User: The target is bacterial molybdopterin molybdotransferase, with this sequence: MKHALIPILGLAAPSGTGKTTLLTQLIPQLKQHDIRVGLIKHSHHNFQIDKPGKDSFRLREAGATPVMLVSSHRRAIITEFATPEEPSLNEQLKYFDQSSLDLILVEGFKSETFPKIELHRPSLELAQLYPDDSSIIAIATDHEISIKREIITLDLNNIPQIADFILRTFLKKHD

The starting minibinder has this sequence: SNEIVFDLSIDDLDIAELIKDYFKDNEDVIVTIEKDGDNIKLRIKFGDKYIGRMVSITLFLVPN

The predicted pose of the binder on its target:
Amino acid sequence: MKHALIPILGLAAPSGTGKTTLLTQLIPQLKQHDIRVGLIKHSHHNFQIDKPGKDSFRLREAGATPVMLVSSHRRAIITEFATPEEPSLNEQLKYFDQSSLDLILVEGFKSETFPKIELHRPSLELAQLYPDDSSIIAIATDHEISIKREIITLDLNNIPQIADFILRTFLKKHD
Amino acid sequence: SNEIVFDLSIDDLDIAELIKDYFKDNEDVIVTIEKDGDNIKLRIKFGDKYIGRMVSITLFLVPN
């Protein structure tokens, strides 16, 4: 990824899996090991026309330019498009000051290829993602699962273990 | 339906409120911020004027 100046690690999970709760616990553990962490959260909505047939619909004209909202430690970029042209993670990275960070954690950009940890709770009764997504390098789960291909398995409830995986296996930091 | 939802930390309230303020005069967009302890949920609901558009929101957060 051309505009990634530091390592990028995604979190792959459906809504309700506990991504925000995990991040709230994980980021302080990484900071204790001197890893300065940035976080990207991305979401989009493509409001489809009820009448099907893409050739029978005209898309509305673009009226959007990017708008940036800024606070002391946060930025938001809001983009409206007349046509579906989702910004790439690589292009969005231009707007993140990476110079003071050691790691970027990413929620979103689900279709893009970059290293990700899958979060999986069998109780949600949703399919595992990693069998069909080779970008997933590990799966963190709260119960034993059937392994469908060789992959690193982590305990979703063991935050120090997940942090150690990120430090030693992903970032390859050794004390 | 036609909404964007972010699950955020209470430390992100400032940017959530800036997003709400950005849309405040747009009658076709409703922004709600729901607080639950140290967590917030930012919900942005788009009305029918947005049919056929795409809205993308990217947040860049540096946790404290």
């Amino acid at each position: 990824m051309k505009h990634a100046l530091i390592p990028i690690l995604g979190l792959a999970a459906p809504s309700g899996t506990g991504k925000t709760t995990l991040l709230t616990q994980l980021i302080p553990q990484l900071k204790q090991h001197d890893i300065r962490v940035g976080l990207i959260k991305h979401s989009h909505h493509n409001f489809q026309i009820d009448k099907p047939g893409k050739d029978s619909f005209r898309l509305r004209e673009a009226g959007a330019t990017p708008v940036m909202l800024v606070s002391s430690h946060r930025r938001a970029i809001i983009t409206e498009f007349a046509t579906p042209e989702e910004p790439s993670l690589n292009e969005q990275l231009k707007y993140f000051d990476q110079s003071s960070l050691d790691l970027i954690l990413v929620e979103g950009f689900k279709s893009e290829t970059f290293p990700k940890i899958e979060l999986h709770r069998p109780s949600l009764e949703l399919a595992q993602l990693y069998p069909d997504d080779s970008s997933i390098i590990a799966i963190a789960t709260d119960h034993e699962i059937s392994i469908k291909r060789e992959i690193i398995t982590l305990d979703l409830n063991n935050i120090p273990q997940i942090a150690d995986f990120i430090l030693r296996t992903f970032l390859k930091k050794h004390d | 339906s036609n909404e964007i939802v972010f699950d955020l930390s209470i430390d992100d309230l400032d940017i959530a409120e800036l997003i709400k303020d950005y849309f405040k005069d747009n009658e076709d967009v409703i922004v709600t911020i729901e607080k639950d302890g140290d967590n917030i949920k930012l919900r942005i609901k788009f009305g029918d004027k947005y049919i056929g558009r795409m809205v993308s929101i990217t947040l860049f957060l540096v946790p404290n």

Model: Every structure and outcome here is computed rather than measured, with each effect drawn from a comparison of predicted interfaces.

User: Does the binder replacement V55->I improve complementarity with the target?

Model: Yes, predicted binding improves. Position 55, in the binder's fourth strand, keeps its backbone hydrogen bond to target H45, and the longer isoleucine also reaches target F47 and E80. The added methyl group probably fills space that valine leaves open. This variant becomes the parent, the design on which the next step builds.

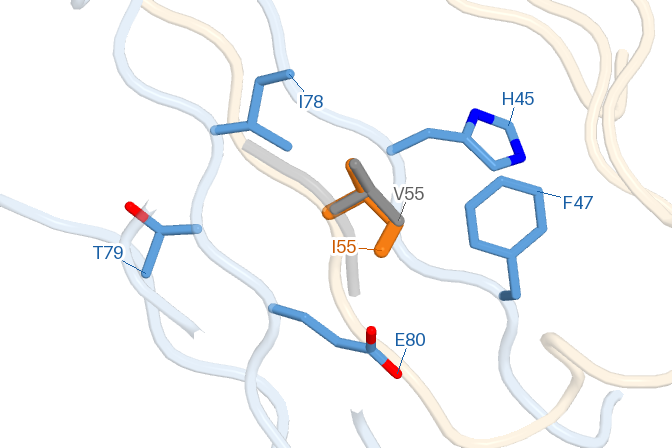
V55->I near target H45, F47 and E80, with the old side chain gray, the new one orange and target residues blue. Dashes in these pictures mark polar contacts in a single prediction; the discussion ignores those that don't recur across predictions.

User: Could F60->I boost affinity for the target?

Model: No, predicted binding stays about level. Binder F60, in the fourth strand, rests against target I40, R75, I77, Q92, Y95 and F96. Isoleucine loses I77 and Q92 but keeps the others, along with the backbone bond to R75, which apparently suffices. The parent keeps F60.

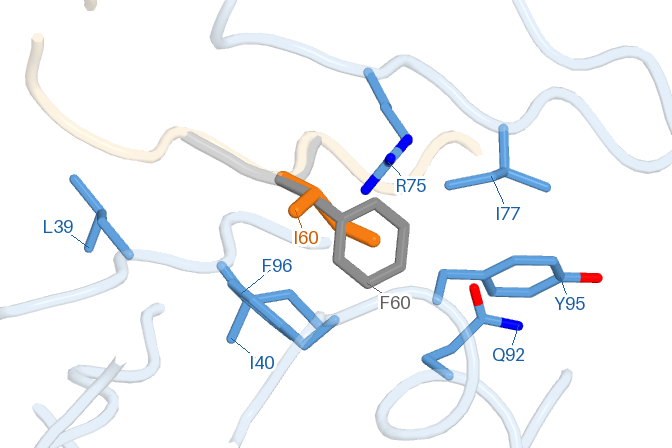
F60->I among target I40, R75, I77, Q92, Y95 and F96.

User: How should a variant with L8->E and I15->V rank against the parent?

Model: Far below it in predicted binding. In the binder's first strand, E8 keeps leucine's contact with target K41 and adds a salt bridge to it. In the binder's helix, I15 touches target L69, R74, R75 and A76, whereas valine reaches only R74. Lost packing or the cost of partly burying a glutamate could be responsible, but this step cannot separate them. Neither is kept.

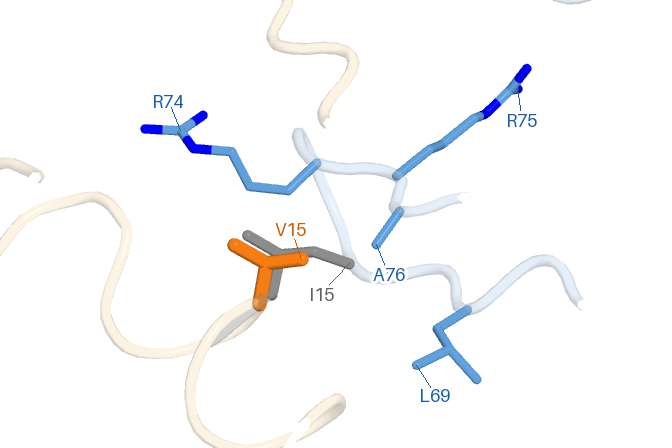
I15->V beside target L69, R74, R75 and A76.

User: Claim: the I19->V variant binds better than the parent. Agree or disagree?

Model: Disagree; it is predicted to be about equal. I19, in the binder's helix, sits against target L69 and A76, and the shorter valine only grazes them. Close packing here seems dispensable, though small contact changes elsewhere may compensate. The parent stays.

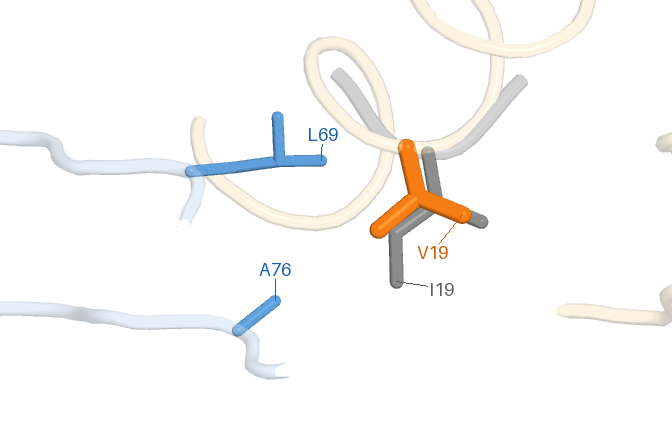
I19->V facing target L69 and A76.

User: Weaker or stronger: the binder with E3->Q?

Model: Neither, by prediction. E3, in the binder's first strand, hardly reaches target H45, and glutamine only brushes target H45 and F47. A charge so peripheral probably contributes little. The parent keeps E3.

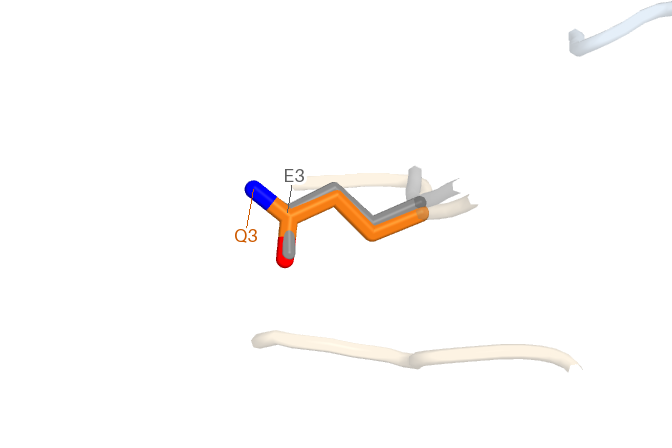
E3->Q, with no target residue close enough to be drawn.

User: Suppose Y22->M were present. Would this become a poorer binder?

Model: Yes, it is predicted to be poorer. Either residue at this helix position contacts target V67, L69 and I78. Nearby, however, binder F23 loses target I78 and binder L18 loses target S71. The rigid ring may seat the helix better than a flexible methionine does. Y22 stays.

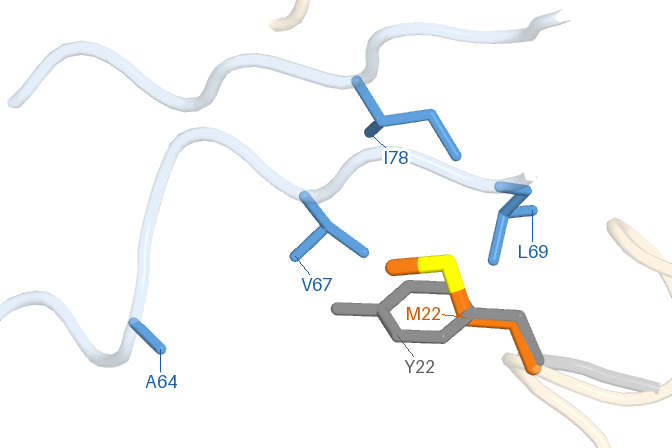
Y22->M against target V67, L69 and I78.

User: Does F60->E improve the fit at the interface?

Model: No, predicted binding becomes far worse. The variant has no reliable placement on the target, so its contacts are unknown. A likely cause is that glutamate brings a charge into the largely nonpolar site formed by target I40, I77, Y95 and F96. The replacement is dropped.

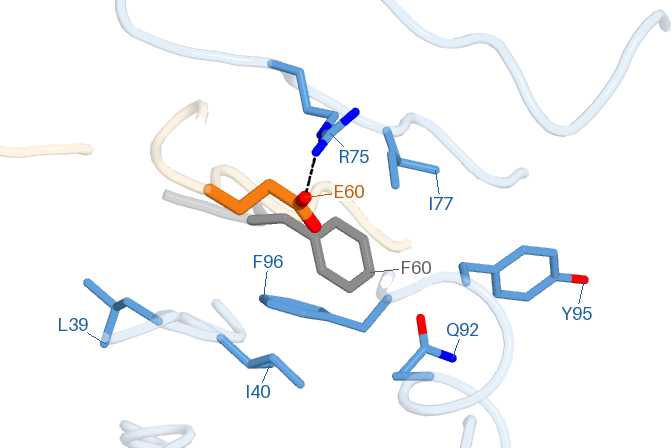
F60->E amid target I40, I77, Y95 and F96.

User: Could L59->I together with F60->I strengthen binding?

Model: No, the pair is predicted to reduce it. Both fourth-strand positions keep their backbone bonds, but binder I59 loses leucine's packing against target K41 and A76, while binder I60 retains side-chain contact with target I77, Y95 and F96. Since F60->I alone is about neutral, the loss points to L59->I or the combination. Branching next to the backbone may suit position 59 poorly. The parent is unchanged.

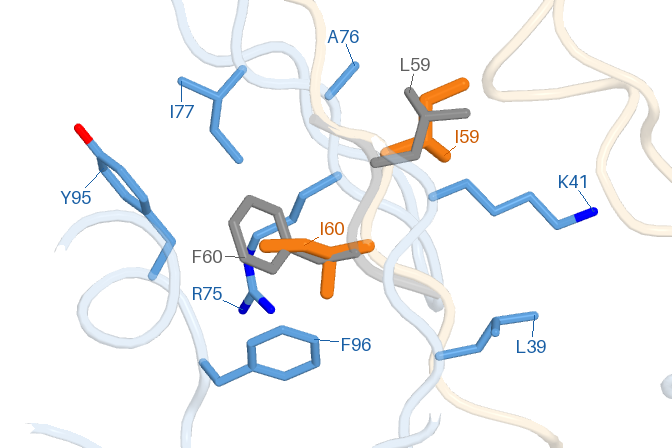
L59->I and F60->I near target K41, A76, I77, Y95 and F96.

User: Where should F60->N rank relative to the parent?

Model: About level with it in predicted binding. Asparagine gives up most of the ring's packing, but still touches target F96, keeps the backbone bond to target R75 and adds a hydrogen bond to the backbone of target Y95. With both isoleucine and asparagine tolerated, glutamate's problem looks like charge more than size or polarity. F60 remains.

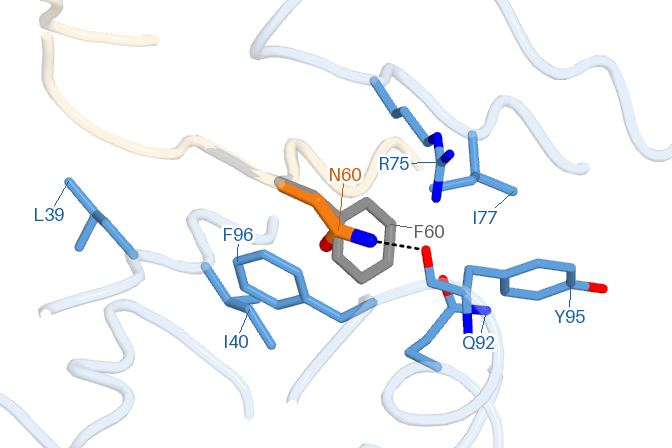
F60->N beside target R75, Y95 and F96.

User: Claim: Y50->F makes a better binder. Agree or disagree?

Model: Disagree; the two are predicted to be about equal. Y50, in a binder loop, leans on target F47 and R60. Phenylalanine leaves both and only skims target H45, while binder G52 gains a backbone bond to target Q48. The loop appears able to trade one arrangement for another. The parent keeps Y50.

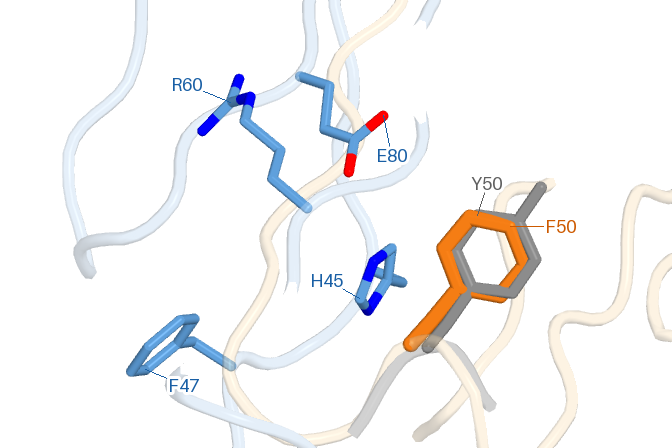
Y50->F near target H45, F47 and R60.

User: Is the binder weaker or stronger with L59->K?

Model: Far weaker, by prediction. Binder L59 pairs its backbone with target K41 and packs against both K41 and target A76. The lysine variant cannot be placed with confidence. Putting a positive charge in this snug spot beside a target lysine is plausibly costly. L59 stays.

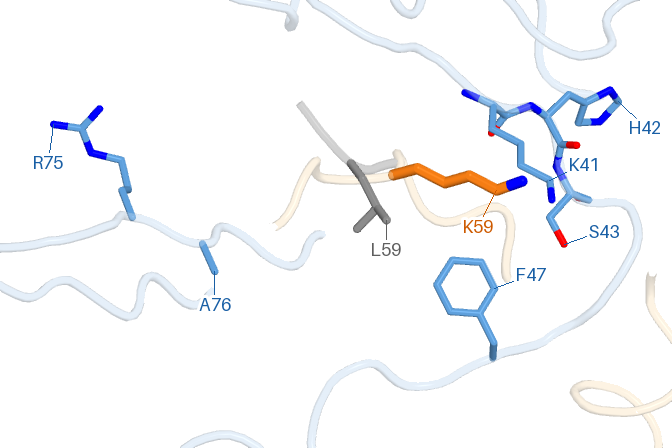
L59->K near target K41, R75 and A76.

User: Suppose the binder carried D12->N. Would it bind more poorly?

Model: Yes, it is predicted to bind far more poorly. D12, in the loop before the binder's helix, forms a salt bridge with target R74, and no trustworthy bound arrangement emerges with asparagine. Because the two side chains are similar in size, the negative charge is probably what matters. D12 is retained.

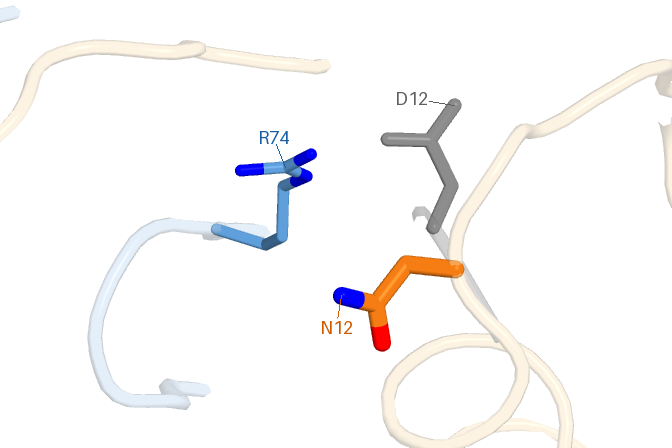
D12->N beside target R74, with the variant laid onto the parent's pose.

User: Does M54->S improve complementarity with the target?

Model: Yes, predicted binding improves. M54, in the fourth strand, spreads across target H44, H45, N46, F81, P84 and E85. Serine covers less surface but keeps the backbone pairing with F81, and adds hydrogen bonds to N46 and the backbone of target T83. Binder I55 and S56 also gain hydrogen bonds to target H44. A small hydroxyl side chain may suit these polar surroundings and let the strand settle closer. This variant is the new parent.

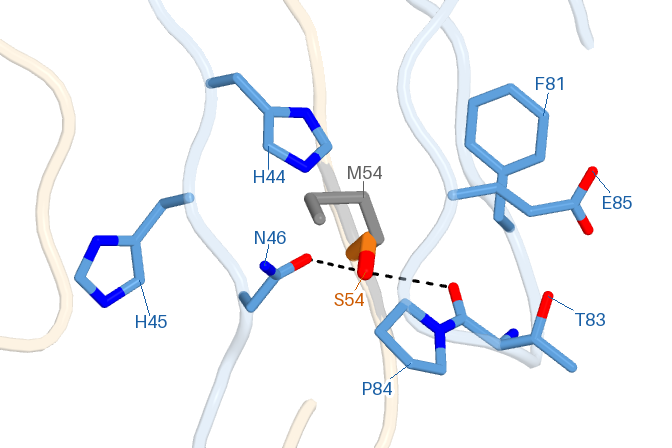
M54->S among target H44, N46, F81 and T83.

User: Could K49->A with P63->F raise affinity?

Model: Yes, the pair is predicted to raise it. Binder loop position 49 has little contact before or after, though removing lysine may ease repulsion near target R60. At the end of the fourth strand, F63 keeps proline's contact with target I27 and adds target L39, a hydrophobic patch suited to a ring. Binder D28 also gains a salt bridge with target R58. Neither replacement is tested alone, so the gain belongs to the pair, and both enter the parent.

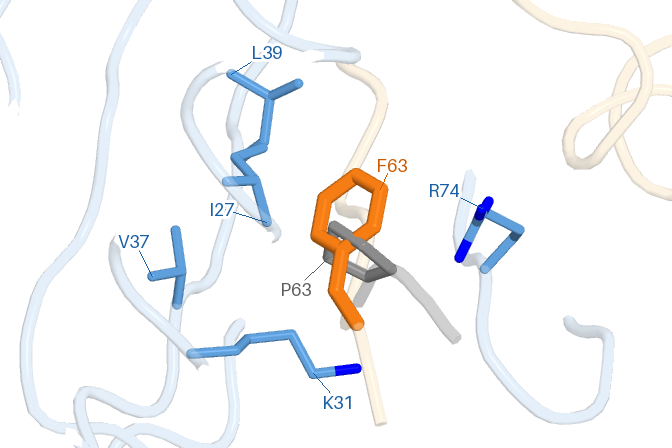
P63->F near target I27, K31 and L39.

User: How should I57->V rank against this parent?

Model: About level in predicted binding. In the fourth strand, valine preserves both the backbone pairing with target S43 and the packing against target I78, so the extra methyl group seems unnecessary. The salt bridge from binder D28 to target R58 disappears without evident cost. I57 stays.

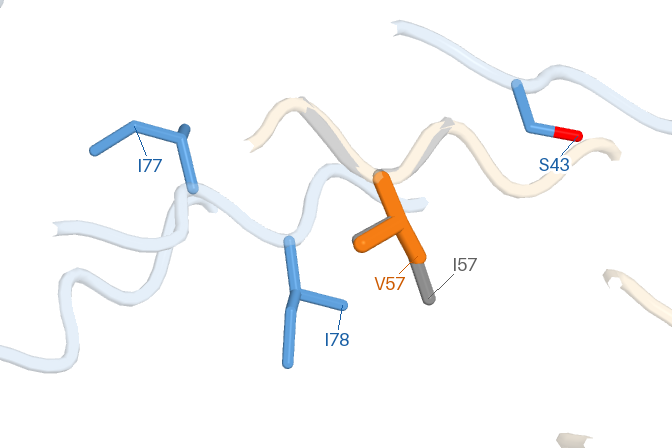
I57->V beside target S43, I77 and I78.

User: Claim: the D14->E variant outdoes the parent. Agree or disagree?

Model: Disagree; predicted binding is about equal. D14, in the binder's helix, touches target S71 and hydrogen-bonds to it. The longer glutamate keeps the contact but loses the bond, which suggests that the bond adds little. The parent keeps D14.

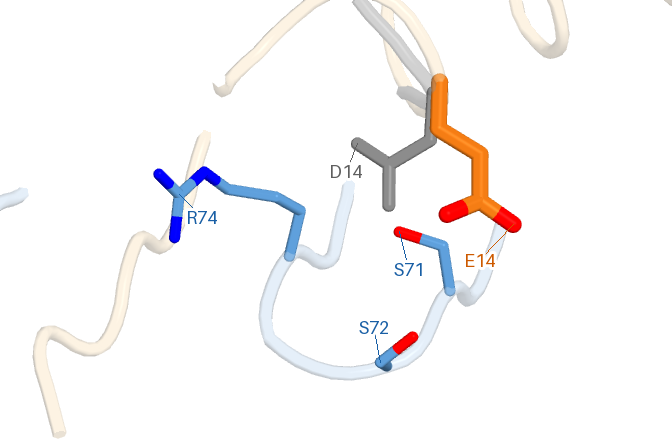
D14->E near target S71, S72 and R74.

User: Suppose D7->I and S56->F were both present. Would the binder be poorer?

Model: Yes, far poorer by prediction. In the parent, first-strand D7 makes backbone hydrogen bonds to target T20 and K41. Fourth-strand S56 hydrogen-bonds to target H44, pairs with target T79 and touches target P87. The variant's position on the target is too uncertain to read contacts from. A ring might crowd the serine's site, or isoleucine might disturb the first strand's polar contacts, but the effects cannot be told apart. Both are dropped.

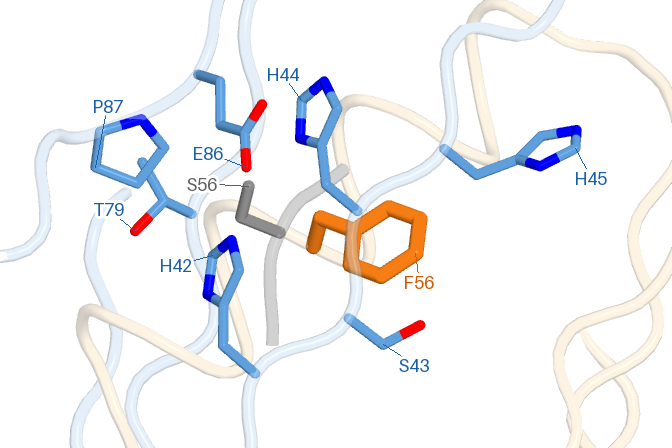
S56->F near target H44, T79 and P87, with the variant laid onto the parent's pose.

User: Which design comes out best overall?

Model: The one carrying K49->A, M54->S, V55->I and P63->F. It has a confidently modelled interface and is predicted to bind far better than the starting design.

Its sequence is: SNEIVFDLSIDDLDIAELIKDYFKDNEDVIVTIEKDGDNIKLRIKFGDAYIGRSISITLFLVFN

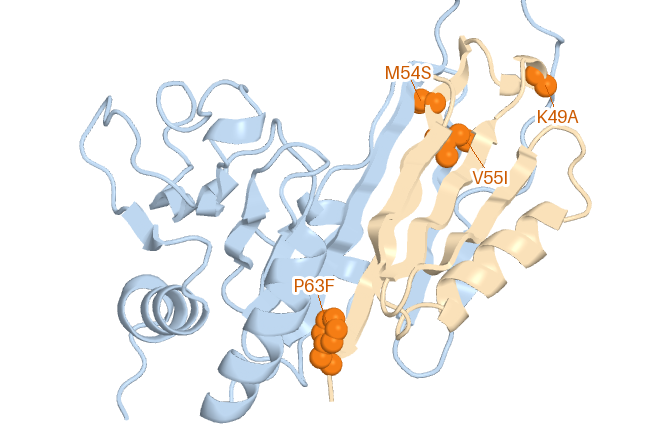
The whole final complex, with the target pale blue, the binder pale orange and the side chains that differ from the start as orange spheres.

User: What does this target want from a binder?

Model: The predictions favor a long strand, binder residues 52 to 62, that pairs its backbone with target L39 to F47 on one side and target H73 to F81 on the other. Along it, they favor a small hydrogen-bonding serine at 54, isoleucine over valine at 55, isoleucine or valine at 57, and leucine at 59. Position 60 accepts phenylalanine, isoleucine or asparagine, all uncharged. Phenylalanine at 63 is favored together with alanine at 49.

Beyond the strand, the predictions favor a negative charge at binder 12 facing target R74, and a helix that covers target V67, L69, A76 and I78 with binder I15 and Y22. Binder positions 3, 14, 19 and 50 tolerate conservative replacements without predicted gain.

They disfavor lysine at binder 59, glutamate at 60, neutralizing D12 and exchanging the ring at 22 for methionine. They also disfavor L8->E with I15->V, L59->I with F60->I, and D7->I with S56->F, although those warnings apply to the pairs as tested.